A binder to this site on an HxlR family transcriptional regulator from Actinomycetes faced a chemically mixed surface. The site was mostly helical, with aromatic and aliphatic side chains lying beside charged groups and a polar loop. Covering it meant shielding the nonpolar parts from water without leaving buried polar groups short of partners. All structures and binding effects described here were computed, and none of the binders was made or assayed.

Target sequence: MGVDLFGNSWLPVIVYMLRDGPMRPGELRAAIGGISQKMLTQTLRRMEQLTLVHRRRYAEAPPRVEYELTEAGRDLLGPIYALGEWVDKHGRAVNAALAGDED

Starting sequence of the 75-residue helical minibinder: PSLEKKVLKELNEFFEEIENANKKEILRSLEEFQDRADDLIEKHIEKGGDKKGVEIAELLKLMAFLKAIRKLRKQ

This is the structural model for those sequences.
């Protein structure tokens, strides 16, 4: 579970999108654009299982559901931003090395 | 070319595409890259390709997510 935190998933993007407060799943999908409903649902469920988001239900007609970052989820923004800066500075060289395309 | 080199080519094109892109364009380009990378990985697995190539390709896909967030943040 933990070793798959950043695997082939949209998790870092969802953390980023939730940075300013709760969002409905439809709002997240629209904001991200290209993520499938299946992938979004799977990723949000994984994040909930990992206690990175809260699923909030509001008693309305029809019922409204939103997701919000937990403290643990919000604390991922710092590491994600730091890794993004690292990728910006060093990513091309590291990517070439990973693919065996050095020089 | 190996799977990782094919994905690297796509990733480098993605990096160039988003250098001066707006938020909407960044997210569209990210989705398109991830879909193309996933297709390459799937084809590689169907041909009985190596697991290390897949692991490297997945790391390159992560690079794309992180770079995109960097660019979105700077908008």
């Amino acid at each position: 579970m933990g070793v798959d935190l950043f695997g082939n998933s949209w998790l870092p993007v969802i953390v980023y999108m939730l940075r300013d407060g709760p969002m409905r799943p439809g709002e997240l999908r629209a904001a991200i654009g290209g993520i499938s409903q299946k992938m979004l649902t799977q990723t949000l469920r994984r994040m909930e299982q990992l206690t990175l988001v809260h699923r909030r239900r509001y008693a309305e007609a029809p019922p409204r559901v939103e997701y919000e970052l937990t403290e643990a989820g919000r604390d991922l923004l710092g590491p994600i931003y730091a890794l993004g800066e690292w990728v910006d500075k060093h990513g091309r060289a590291v990517n070439a090395a990973l693919a065996g395309d050095e020089d | 070319p190996s799977l990782e080199k094919k994905v690297l080519k796509e990733l480098n094109e993605f990096f160039e595409e988003i250098e001066n892109a707006n938020k909407k364009e960044i997210l569209r380009s990210l989705e398109e890259f991830q879909d193309r990378a996933d297709d390459l990985i799937e084809k590689h697995i169907e041909k009985g390709g190596d697991k290390k190539g897949v692991e490297i390709a997945e790391l390159l896909k992560l690079m794309a997510f992180l770079k995109a967030i960097r660019k979105l943040r700077k908008q």

Each variant was compared with the working design, the best one up to that point, which was initially the starting sequence. The first design carried L66→V in binder helix 3, where leucine lay against target L83 and V87. The modelled interaction became weaker, and no reliable bound arrangement emerged. Valine is shorter and branches near the backbone, so it probably reached this nonpolar patch less well and suited the helix less.

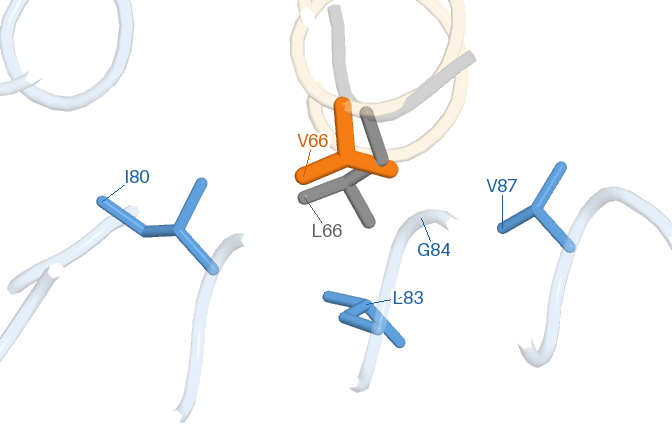
Binder L66→V near target I80, L83, G84 and V87, with the old side chain in gray, the new one in orange and target residues in blue. Dashes in these pictures mark polar contacts in a single prediction; some don't hold up in repeat predictions, and the text doesn't count them.

In helix 2, L30→F replaced a leucine that touched target W10. This design weakened the predicted interaction and could not be placed on the target with confidence. Aromatic rings can pair well with tryptophan, but here the larger, flatter side chain may not have fitted the space.

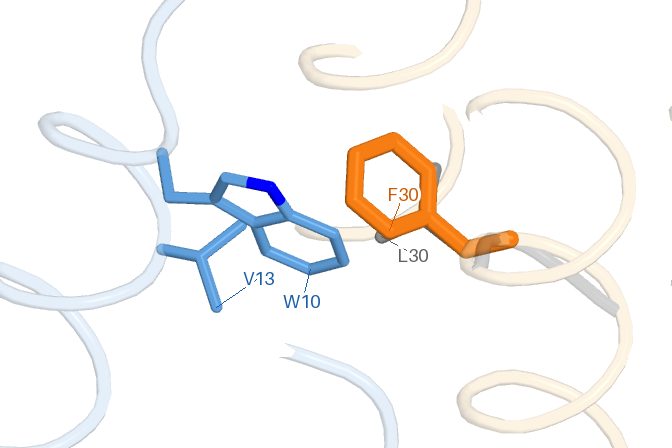
Binder L30→F, overlaid on the earlier design's pose, beside target W10 and V13.

The mutation K61→Q altered a helix 3 lysine that hydrogen-bonded to target N8. The modelled interaction was far weaker, and the binder's position became uncertain. Glutamine can also donate hydrogen bonds, which suggested that lysine's charge or reach mattered beside this target loop.

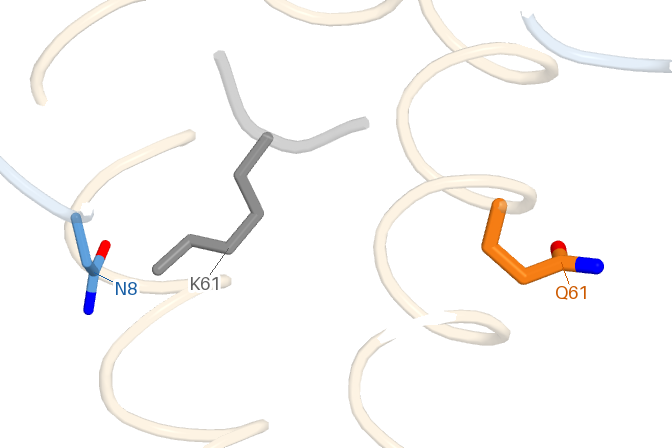
Binder K61→Q, overlaid on the earlier design's pose, beside target N8.

One design combined E4→G in helix 1 with L62→P and L72→P in helix 3. Binder E4 had touched target A99, binder L62 had met target F6, and binder L72 had rested on target Y16 with a backbone hydrogen bond to it. Together the mutations weakened the computed interaction and left no dependable pose. Proline lacks the amide hydrogen that a helix uses, and glycine adds flexibility, so helix disruption was plausible, although the effect could not be assigned to any one mutation.

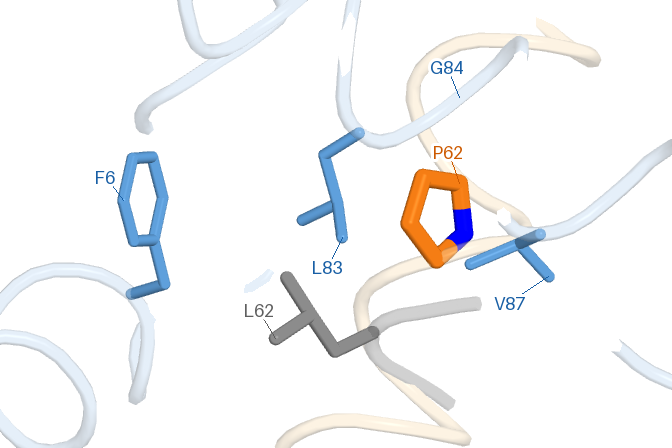
Binder L62→P near target F6, L83, G84 and V87.

The helix 1 mutation L8→E changed a leucine that lay across target N95, A99 and D101. A weaker modelled interaction followed, with no trustworthy view of the new contacts. Glutamate probably gave up nonpolar contact while bringing negative charge toward the target's acidic end.

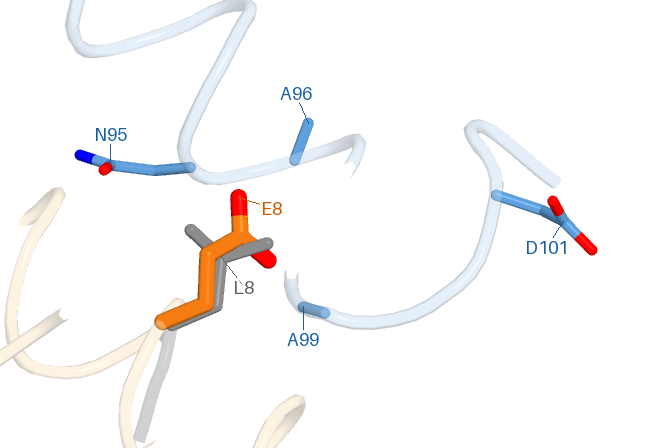
Binder L8→E near target N95, A96, A99 and D101.

With I56→G, a helix 3 isoleucine that touched target L98 was exchanged for glycine. The predicted interaction weakened, and the bound geometry was unresolved. Either the missing hydrophobic side chain or a more flexible helix could have been responsible. The starting sequence remained the working design.

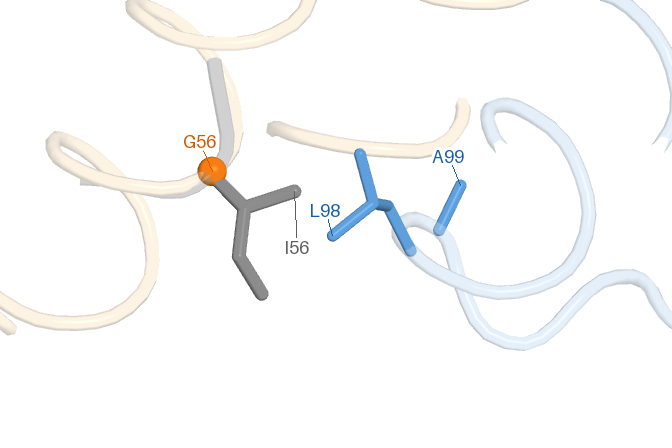
Binder I56→G, overlaid on the earlier design's pose, beside target L98 and A99.

Farther along helix 3, F65→S replaced a phenylalanine that pressed against target S9, W10 and V13. The modelled interaction became far stronger, and this variant became the working design. The serine hydrogen-bonded to the backbone of target S9. Binder Q34 also gained a hydrogen bond to that residue and binder L62 reached target P12, although the salt bridge from binder R73 to target E85 was lost. The ring had probably crowded the loop, whereas a small hydroxyl-bearing side chain could pair with its backbone and let neighbouring residues approach.

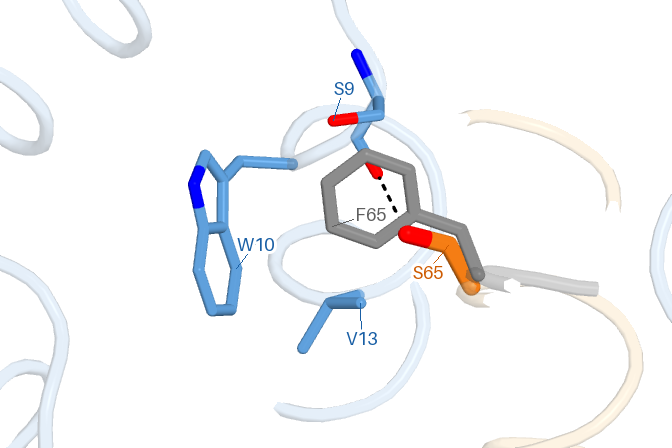
Binder F65→S near target S9, W10 and V13.

On this S65 background, I56→Y again changed the binder isoleucine next to target L98. The computed interaction was much weaker, and no pose could be trusted. Taken with the glycine result, this suggested a position suited to a medium-sized aliphatic group, which neither a bare backbone nor a bulky phenol could replace.

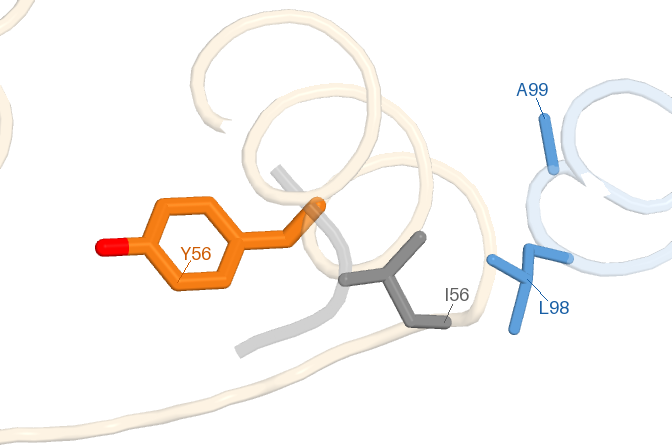
Binder I56→Y near target L98 and A99.

The mutation R70→K affected a helix 3 arginine that lay along target G84, E85 and D88 and, in the working design, formed a salt bridge with E85. The modelled interaction was essentially unchanged, and arginine was kept. Lysine touched the same residues and paired with both acids, while contacts from binder L8 to target A96 and from binder K67 to target V87 lapsed. Either long cation appeared able to serve this acidic patch.

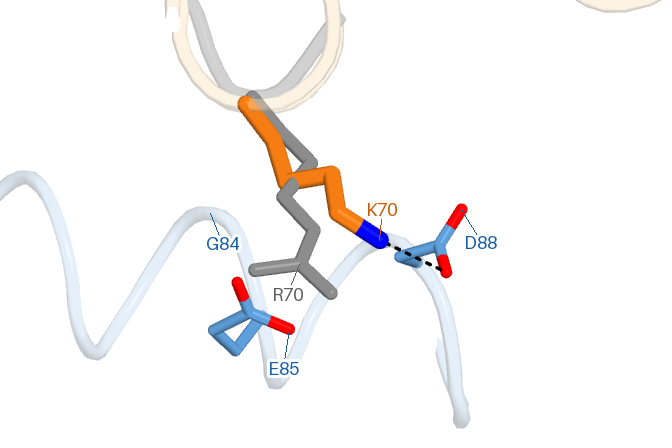
Binder R70→K near target G84, E85 and D88.

In the next design, E58→K reversed the charge of a helix 3 glutamate that only grazed target G7. This made the predicted interaction weaker. Lysine found no consistent partner, and in helix 1, binder E4 lost target A99 while binder L8 lost target A96 and D101. The reversal may have disturbed the binder's own charge balance or its seating, but the local contacts did not explain the result.

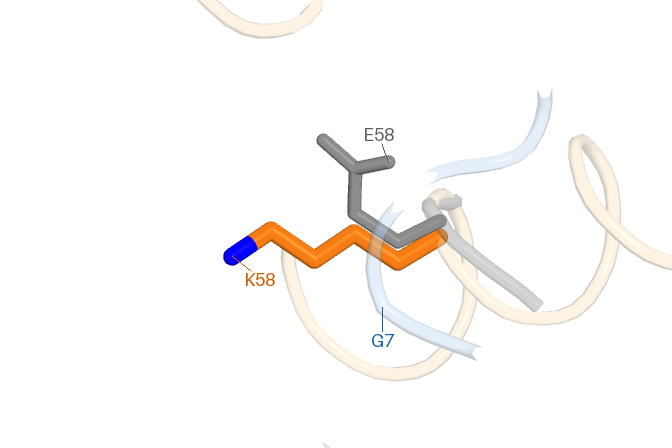
Binder E58→K near target G7.

The mutation S65→Y replaced the binder serine that hydrogen-bonded to the backbone of target S9. The modelled interaction weakened sharply, and the complex had no well-defined arrangement. Tyrosine kept a hydroxyl but carried it at the far end of a large ring. Both aromatic residues had now fared much worse than serine, consistent with limited room beside the loop.

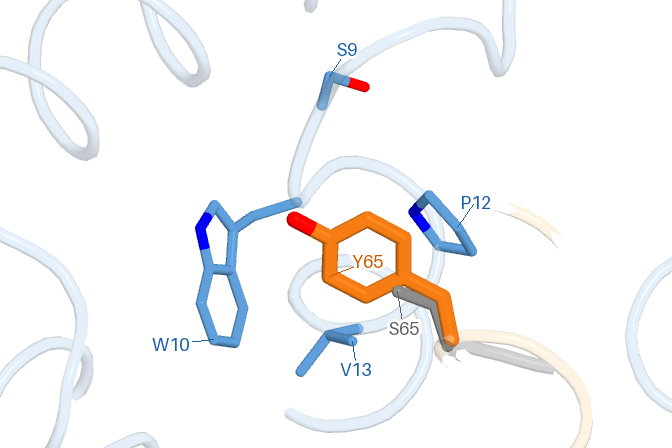
Binder S65→Y near target S9, W10, P12 and V13.

One helical turn away, K61→L changed the binder lysine, which in the working design lay against target S9. The result was a far weaker computed interaction. Leucine only brushed that serine, and helix 1 traded partners: binder K5, L8 and N12 gained contacts with target E102, L98 and N95, respectively, while binder E4 lost target A99 and binder L8 lost target A96 and D101. Since neither glutamine nor leucine could stand in, a long, positively charged side chain seemed to be preferred, although no salt bridge to the target accounted for this.

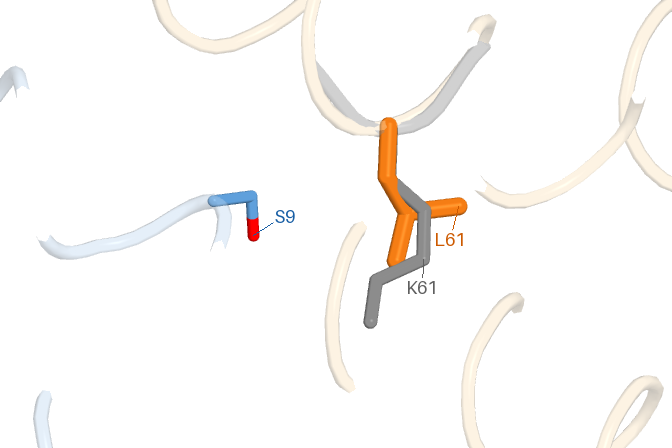
Binder K61→L near target S9.

In helix 1, F15→W enlarged an aromatic residue that rested on target R92. The modelled interaction grew stronger, and W15 joined S65 in the working design. Tryptophan kept that contact and extended to target V87 and G91, while binder L60 gained target L98 and binder M63 gained target V94. Glycine leaves a shallow hollow on a helix surface, and the broader indole probably covered this one more fully.

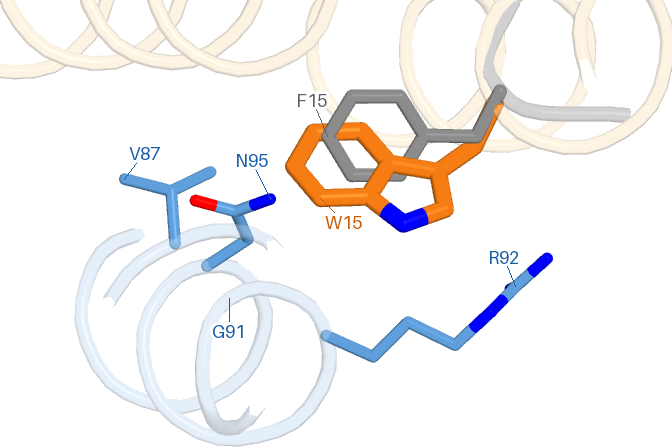
Binder F15→W near target V87, G91, R92 and N95.

The helix 2 mutation L27→D replaced a leucine in contact with target M17. It greatly weakened the predicted interaction. Aspartate made only marginal contact with target A31, I32 and G33. Binder M63 gained target G91, but binder E4, L8 and L11 lost target A99, A96 and N95, respectively. A short carboxylate is costly to remove from water and was probably a poor match for this nonpolar patch.

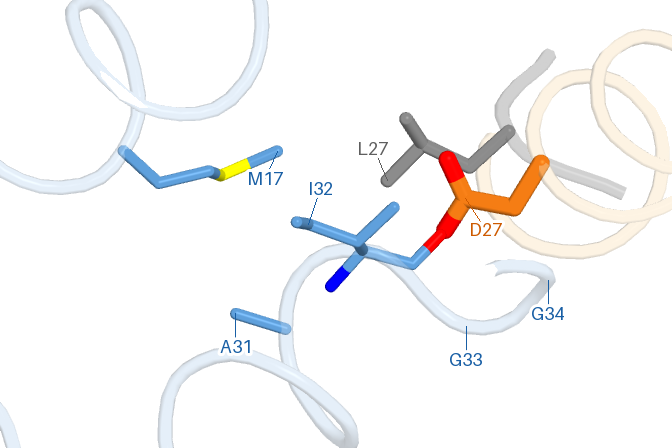
Binder L27→D near target M17, A31, I32, G33 and G34.

With E16→D, the helix 1 acid that formed a salt bridge with target R92 was shortened by one carbon. The modelled interaction stayed about the same, and the working design was retained. Aspartate preserved the bridge, while binder L59 lost contact with target L98. Charge appeared to matter more than length here, though only acids were compared.

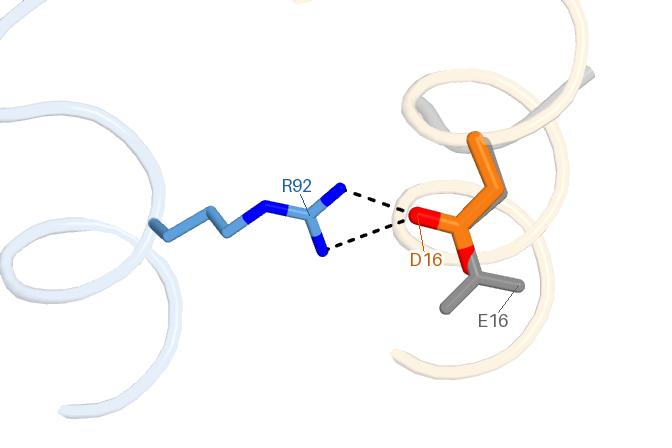
Binder E16→D near target R92.

Near the start of helix 1, E4→R reversed the charge of the residue touching target A99. There was no appreciable change in the computed interaction, and the mutation was not carried forward. Arginine kept that contact, reached target E102 and hydrogen-bonded to the backbone of target D101, while binder L8 lost target A96. New contacts with a chain end that was probably mobile and exposed to water may have been worth little.

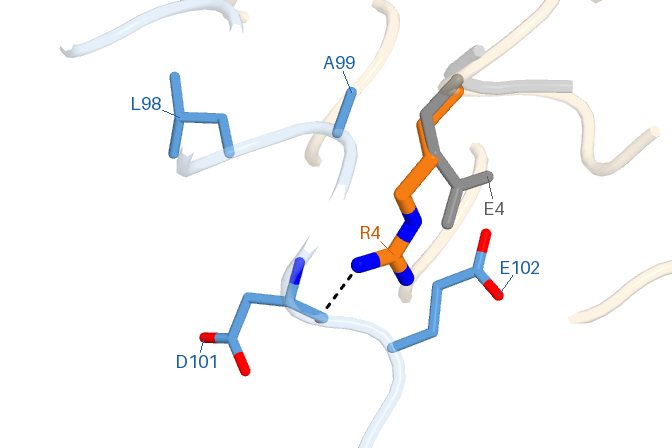
Binder E4→R near target L98, A99, D101 and E102.

Another design combined E16→D, E31→A and L60→M, one in each helix. Binder E16 had paired with target R92, binder E31 had touched target W10 and G34, and binder L60 had lain against target N95 and L98. The modelled interaction became stronger, and all three mutations were kept. Binder D16 maintained the salt bridge, A31 kept the partners of the glutamate it replaced, and M60 moved onto target A99. Binder M63 also exchanged target N95 for G91. Alanine may have avoided burying a charge beside tryptophan, and flexible methionine may have fitted the target helix better. E16→D alone had been neutral, but the other two mutations were never separated, so neither could be credited individually.

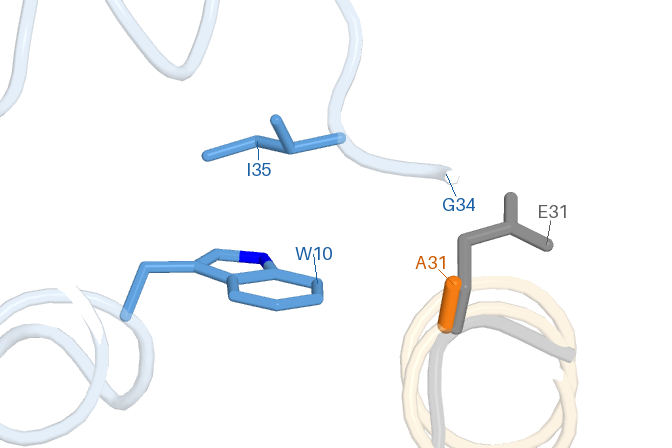
Binder E31→A near target W10, G34 and I35.

This design was the best overall. It carried F15→W, E16→D, E31→A, L60→M and F65→S, and its predicted interaction was far stronger than that of the starting sequence, with a confidently modelled interface.

Final sequence: PSLEKKVLKELNEFWDEIENANKKEILRSLAEFQDRADDLIEKHIEKGGDKKGVEIAELMKLMASLKAIRKLRKQ

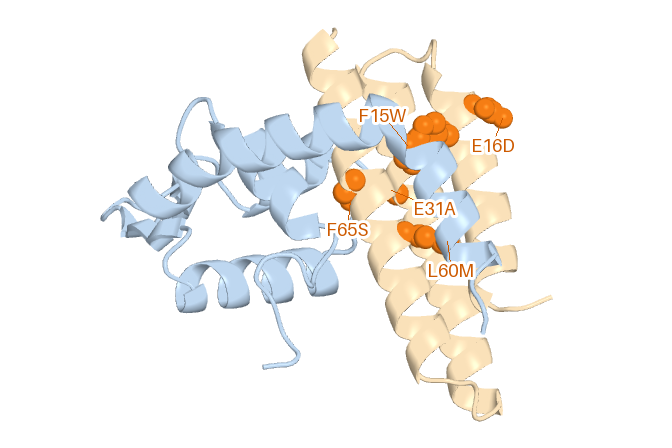
The whole final complex, with the target in pale blue, the binder in pale orange and side chains that differ from the start as orange spheres.

The predictions favored a binder whose helix 3 carried most of the interface, with nonpolar side chains sized to their patches: I56 on target L98 and L66 on target L83 and V87, supported from helix 2 by L27 on target M17 and I32 and by L30 on target W10. Binder L62, M63 and I69 extended this surface, although none was varied alone. Beside the target's S9 loop, the clearest preferences were for a small serine at binder position 65 and lysine at 61. On helix 1, the models preferred a broad tryptophan at 15 over target V87, G91 and R92, and leucine at 8. Complementary charges tolerated some variation, with either acid at binder position 16 facing target R92, and arginine or lysine at 70 facing target E85 and D88. Binder A31 and M60 were favored only as part of a combination.

The predictions argued against aromatic bulk at binder positions 30, 56 and 65, smaller residues at 56 and 66, acids at 8 and 27, neutral replacements at 61 and lysine at 58. They also disfavored the combined introduction of glycine and prolines into the contacting helices.